Interviewer: The target is the large ribosomal subunit protein eL18 from the Asgard group, with this sequence: MPKPTGPSDPITVALIRDLRKKNAADKKHNFWNVLSKKLGKPRRIRPAINLSKISRHARKGELVVVPGKVLASGEINGSFTVAALNFSEVAKEKITKAGGKAITLRDLMELPATELKRVRILA

The starting design is a 67-residue minibinder: NELKREAERLYDILFRISERIMRRIRRELMKNPKLSKREARRIYLRIKMKMQDIMTDIRKILEAAAQ

A model of the two together, with the target as the first chain:
Amino acid sequence: MPKPTGPSDPITVALIRDLRKKNAADKKHNFWNVLSKKLGKPRRIRPAINLSKISRHARKGELVVVPGKVLASGEINGSFTVAALNFSEVAKEKITKAGGKAITLRDLMELPATELKRVRILA
Amino acid sequence: NELKREAERLYDILFRISERIMRRIRRELMKNPKLSKREARRIYLRIKMKMQDIMTDIRKILEAAAQ
Repeated sequence: MPKPTGPSDPITVALIRDLRKKNAADKKHNFWNVLSKKLGKPRRIRPAINLSKISRHARKGELVVVPGKVLASGEINGSFTVAALNFSEVAKEKITKAGGKAITLRDLMELPATELKRVRILA
Repeated sequence: NELKREAERLYDILFRISERIMRRIRRELMKNPKLSKREARRIYLRIKMKMQDIMTDIRKILEAAAQ
């Protein structure tokens, strides 16, 4: 049950519910639970991650997951698939220009298991 | 140089067009009464991944042409 200070927007609430269902169905991966908990925090403390942070922390072949917004500051130094709650339009463009993919967290729930082997959550 | 800047501008235009196309595709998939919401999201994701691959190939073609 969510705490009173968690998110109130219907889209995020539905996403958290669906992530909890995914967690129950996919016992092999604990990151669904981690994501649902991070999204359950108040909107004001959701992370906003610049591309430079992705470049610094992500390793080649990892799927980068952000429980918040991806911002366009900095450069991305590789072809990463990035899943986030939201992207600035410029951030999407930069990720794609570098050969990567920008998908939503809802899109993430539809990826085949073969794409979920090396997940890194950045907050 | 001038060719590189022109290639970057064209890529940016094409990227924005591709995003507009993807929004229309999402709307059409989500309003289809013969698809569940999960089916529509899965089809949308497949198309989205293909579109992003196409945009990557377009970038490479434009960059090679501007060499």

Where do they meet?

Designer: Binder helix 1 faces a target helix bearing Lys92, Glu93, Thr96 and Lys97. Binder helix 2 follows the target strand from Lys101 and reaches the target's Arg106, Asp107 and Glu110. Every structure and binding effect here is computed rather than measured.

Interviewer: What happens to the binder with p.Tyr11Met + p.Asp53Tyr + p.Arg59Lys?

Designer: The combination is predicted to diminish binding, so the start remains the current lead. Originally, binder Tyr11 and Arg59 rest against target Lys97, and binder Asp53 forms a salt bridge with target Lys101. The variant cannot be placed reliably, and no single substitution can be blamed.

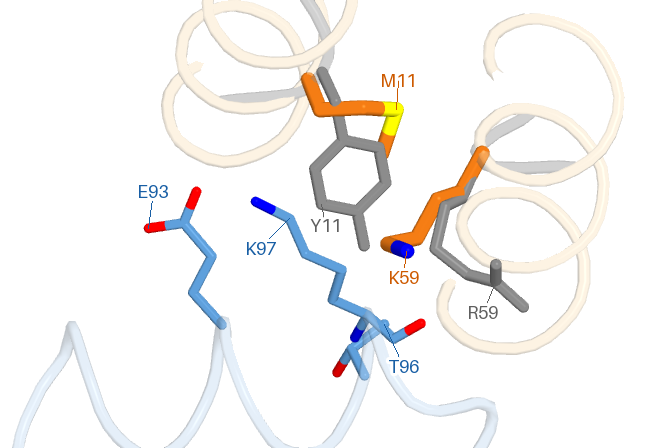
The p.Arg59Lys + p.Tyr11Met substitutions are overlaid on the earlier pose, with old side chains gray, new ones orange, and target Glu93, Thr96 and Lys97 blue. The close-ups each come from a single predicted structure, whose polar contacts are dashed; a bond that most other predictions lack is treated as absent in the text.

Interviewer: What about p.Tyr44Ala, in helix 2?

Designer: It is expected to help, and this design becomes the current lead. The tyrosine only grazes target Asp107, and alanine makes no lasting contact, so the contacts don't explain the gain.

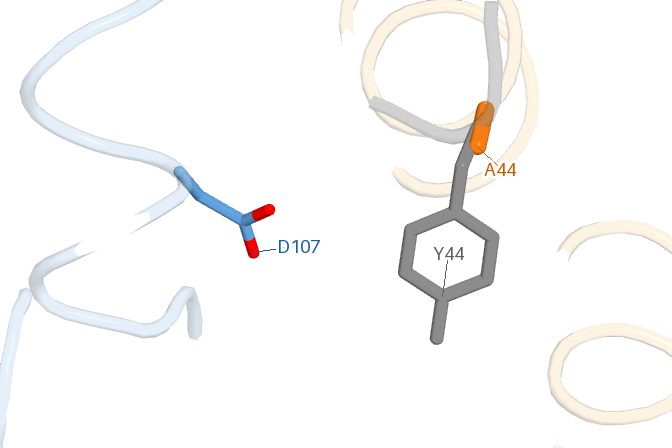
Binder p.Tyr44Ala is shown beside target Asp107.

Interviewer: And p.Tyr11Leu, in helix 1?

Designer: The calculation disfavors it, so tyrosine stays. Its ring lies against target Glu93 and Lys97, whereas leucine leaves the binder's placement uncertain. A flat ring may suit the carbon stretches of those charged side chains better than a branched group does.

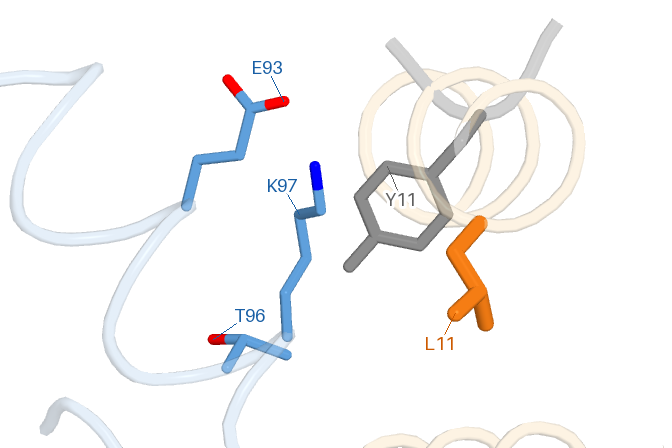
Binder p.Tyr11Leu appears with target Glu93, Thr96 and Lys97.

Interviewer: How does p.Arg26Tyr fare, further along that helix?

Designer: It is predicted to be very harmful and is dropped. Binder Arg26 has no consistent target partner, yet the variant has no dependable binding position. The lost positive charge or the added ring might matter, but the contacts offer no explanation.

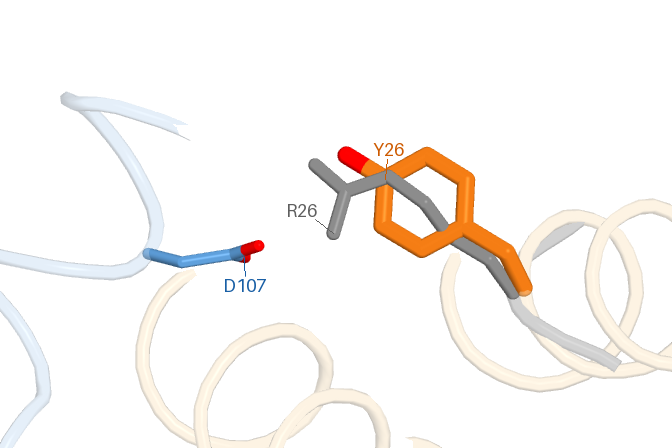
Binder p.Arg26Tyr is overlaid on the earlier pose with target Asp107.

Interviewer: What does p.Tyr11Trp do?

Designer: It is predicted to boost binding and joins the current lead. Tryptophan keeps tyrosine's contacts with target Glu93 and Lys97 and also reaches Thr96. Its larger ring system plausibly covers more of that helix face.

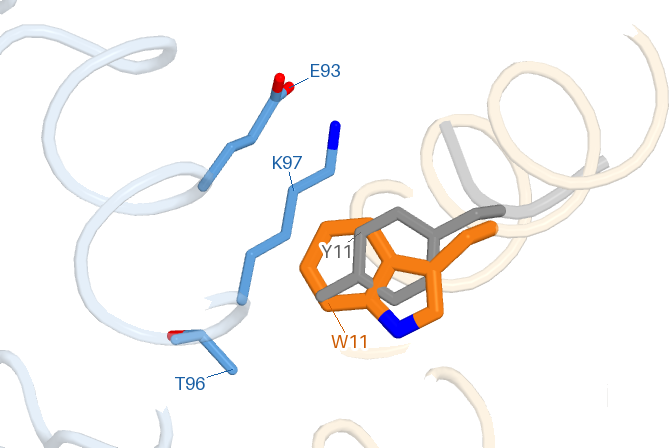
Binder p.Tyr11Trp is drawn with target Glu93, Thr96 and Lys97.

Interviewer: And p.Phe15Glu, one helical turn away?

Designer: That is expected to hurt badly, so phenylalanine stays. It nestles against target Lys92, Glu93 and Thr96, while the glutamate design cannot be positioned with confidence. Glutamate probably sacrifices nonpolar packing and brings a negative charge near target Glu93.

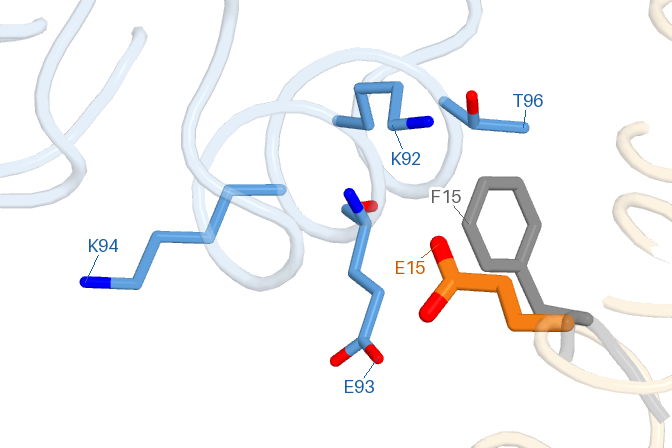
Binder p.Phe15Glu is overlaid on the earlier pose with target Lys92, Glu93, Lys94 and Thr96.

Interviewer: What about p.Phe15Gln + p.Arg41Tyr + p.Arg46Trp?

Designer: This design is strongly disfavored and set aside. It removes the binder's Phe15 ring and the salt bridge from binder Arg41 to target Glu110, while binder Arg46 has no stable contact to lose. Its placement is uncertain. Losing Phe15 may contribute again, but the effects can't be separated.

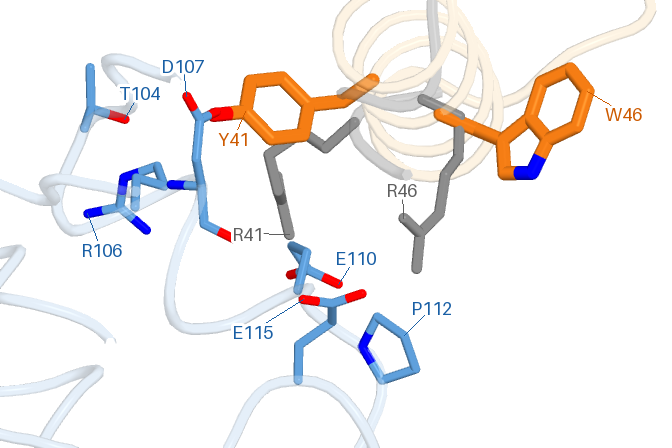
Binder p.Arg41Tyr + p.Arg46Trp appears with target residues including Arg106, Asp107 and Glu110.

Interviewer: How about p.Thr56Gly, in helix 2?

Designer: The calculation favors it, and it is carried forward. Threonine hydrogen-bonds to the backbone of target Thr96 and sits against Gly99, whereas glycine only brushes them. Binder Arg59 also loses its hydrogen bond to the target Lys97 backbone. These losses don't explain the gain, though removing a side chain might ease a tight fit.

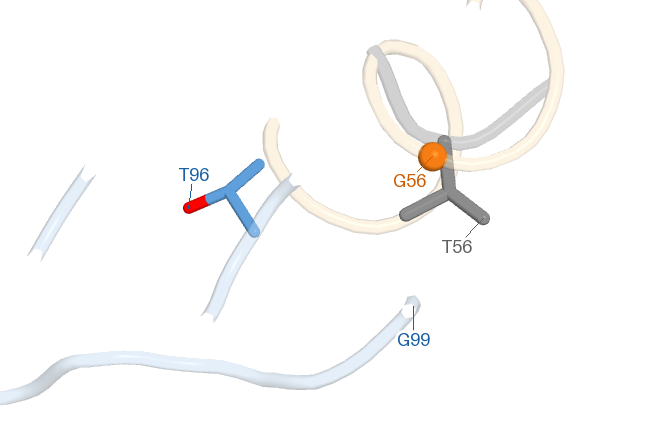
Binder p.Thr56Gly is shown with target Thr96 and Gly99.

Interviewer: What comes of the reversal p.Trp11Tyr?

Designer: It is predicted to diminish binding, so the current lead keeps tryptophan. Tyrosine gives up target Thr96, and binder Asp12 loses its salt bridge to target Lys97. Binder Met55 now meets target Thr96 and binder Arg59 regains its hydrogen bond, apparently without compensating.

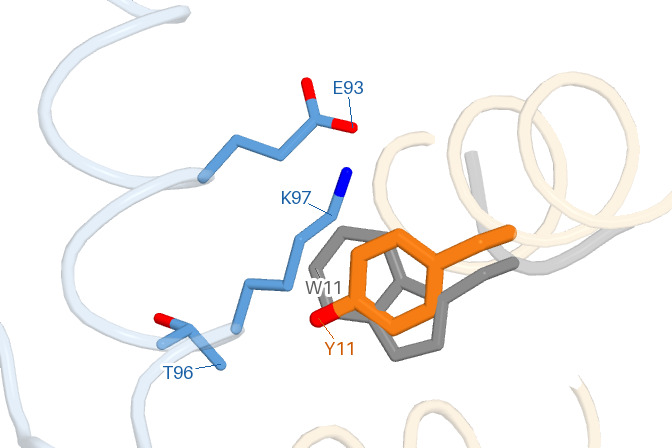
Binder p.Trp11Tyr appears beside target Glu93, Thr96 and Lys97.

Interviewer: And p.Arg59Ala, late in helix 2?

Designer: It is expected to hurt and isn't kept. Arginine leans on target Lys97 despite their shared positive charge. With alanine, the binder adopts a different pose, in which this residue touches target Pro10. A large side chain here may help hold the original arrangement.

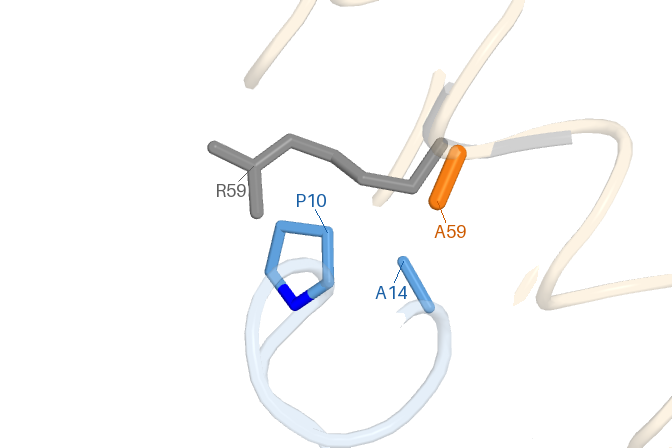
Binder p.Arg59Ala is shown with target Pro10 and Ala14, the old binder overlaid on the new pose.

Interviewer: What happens with p.Asp12Ser + p.Met49Leu + p.Arg59Trp?

Designer: Together they are predicted to be helpful, and all three enter the current lead. Binder Ser12 gives up aspartate's salt bridge to target Lys97, but replaces a like-charge encounter with target Glu93 with a hydrogen bond. Binder Leu49 keeps methionine's contact with target Lys101 and loses Leu111. Binder Trp59 lies against target Lys97 without arginine's positive charge. Reduced repulsion is a plausible reason, though no substitution earns individual credit.

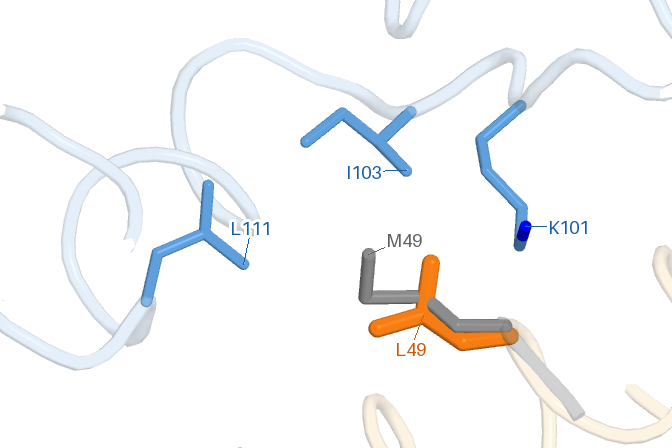
Binder p.Met49Leu is drawn with target Lys101, Ile103 and Leu111.

Interviewer: What of the charge reversal p.Arg41Glu, in helix 2?

Designer: It is predicted to be harmless but no improvement, so arginine stays. Both side chains rest against target Arg106 and Glu110. Glutamate forfeits the salt bridge to target Glu110 and sits near negative Asp107, suggesting that this bridge is dispensable.

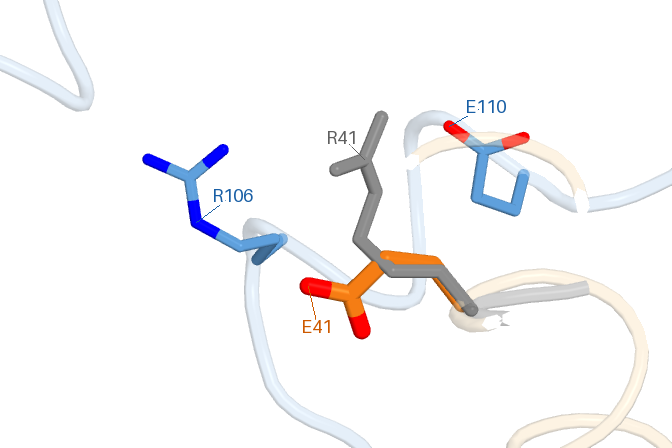
Binder p.Arg41Glu appears with target Arg106 and Glu110.

Interviewer: And p.Trp11His?

Designer: Predicted binding is about the same, and the current lead stands. Histidine loses target Thr96 but still lies against Glu93 and Lys97, adding a hydrogen bond to Glu93. Elsewhere, binder helix 1 gains contact with target Lys92 and Glu93, while helix 2 loses packing against target Glu110 and Leu111. These shifts may balance out.

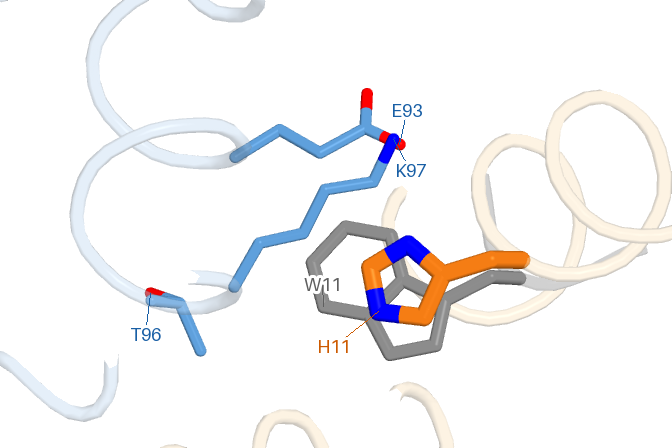
Binder p.Trp11His is shown with target Glu93, Thr96 and Lys97.

Interviewer: How does p.Arg26Lys compare?

Designer: It is expected to make little difference and isn't adopted. Arginine now skims target Arg106, and lysine has no persistent partner. Given the tyrosine result, this position may prefer a flexible, positive side chain.

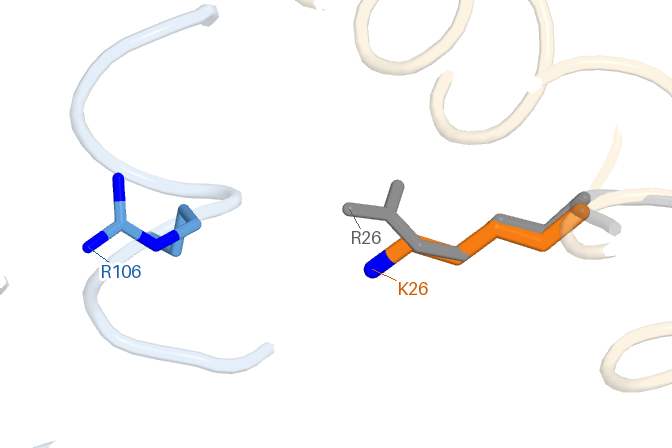
Binder p.Arg26Lys is drawn with target Arg106.

Interviewer: What does p.Trp11Tyr do in this lead?

Designer: This time it is predicted to be neutral, and tryptophan remains. Tyrosine again keeps target Glu93 and Lys97 and loses Thr96, but now hydrogen-bonds to the Lys97 backbone. Binder Gln52 and Met55 pick up target Thr96, while some packing against target Glu110 and Leu111 goes. Tryptophan's advantage seems to depend on the surrounding binder residues.

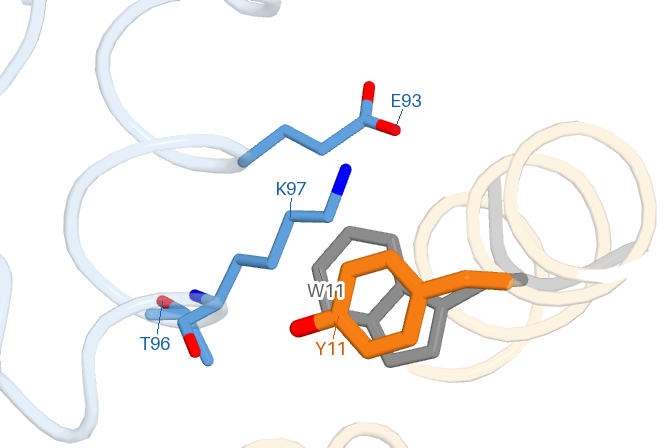
Binder p.Trp11Tyr is pictured with target Glu93, Thr96 and Lys97.

Interviewer: And p.Asp53Ala, in helix 2?

Designer: The calculation neither favors nor disfavors it, so aspartate stays. Its salt bridge with target Lys101 gives way to a glancing contact. Surface salt bridges often contribute little because water competes for both charges, which may apply here.

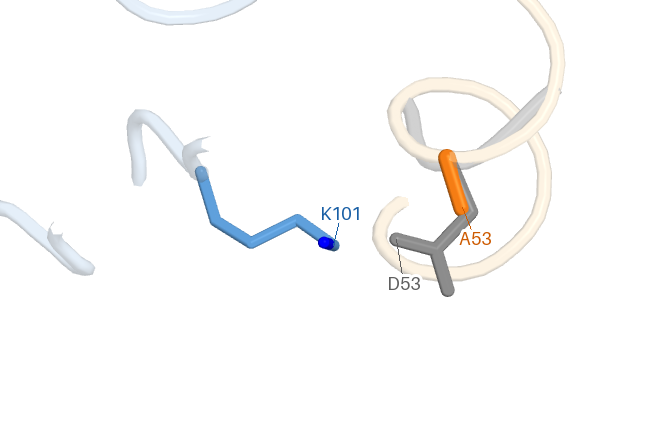
Binder p.Asp53Ala appears beside target Lys101.

Interviewer: Which design comes out best overall?

Designer: The one carrying p.Tyr11Trp + p.Asp12Ser + p.Tyr44Ala + p.Met49Leu + p.Thr56Gly + p.Arg59Trp. It is predicted to bind far better than the start, with a confidently modelled interface.

Its sequence is: NELKREAERLWSILFRISERIMRRIRRELMKNPKLSKREARRIALRIKLKMQDIMGDIWKILEAAAQ

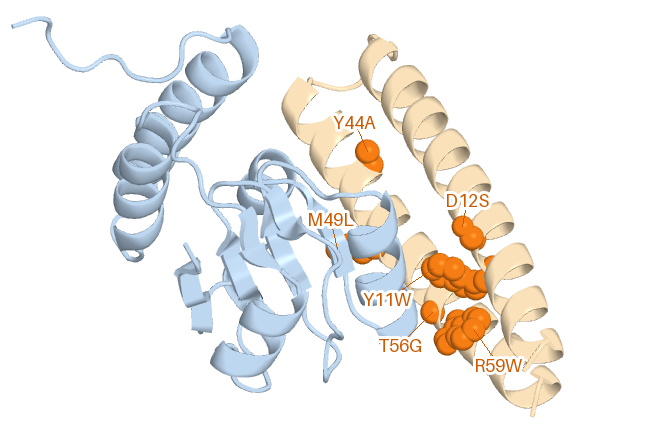
The whole final complex shows the target pale blue and the binder pale orange, with side chains that differ from the start as orange spheres.

Interviewer: So what does this target want from a binder?

Designer: The predictions favor aromatic rings against the target helix from Lys92 to Lys97. On the binder, that means phenylalanine at 15 and tryptophan at 11, although histidine or tyrosine at 11 does about as well in the final design. They also favor small residues at 44 and 56 and, as a group, Ser12, Leu49 and Trp59.

Around that patch, binder Glu19, Lys48 and Arg38 pair with target Lys92, Asp107 and Glu110 respectively, and binder Gln52 hydrogen-bonds to the target Ala102 backbone, though their importance is untested. The salt bridges from binder positions 41 and 53 each appear optional. The binder substitutions that the predictions advise against are leucine at 11, alanine at 59 and, above all, tyrosine at 26 or glutamate in place of the ring at 15.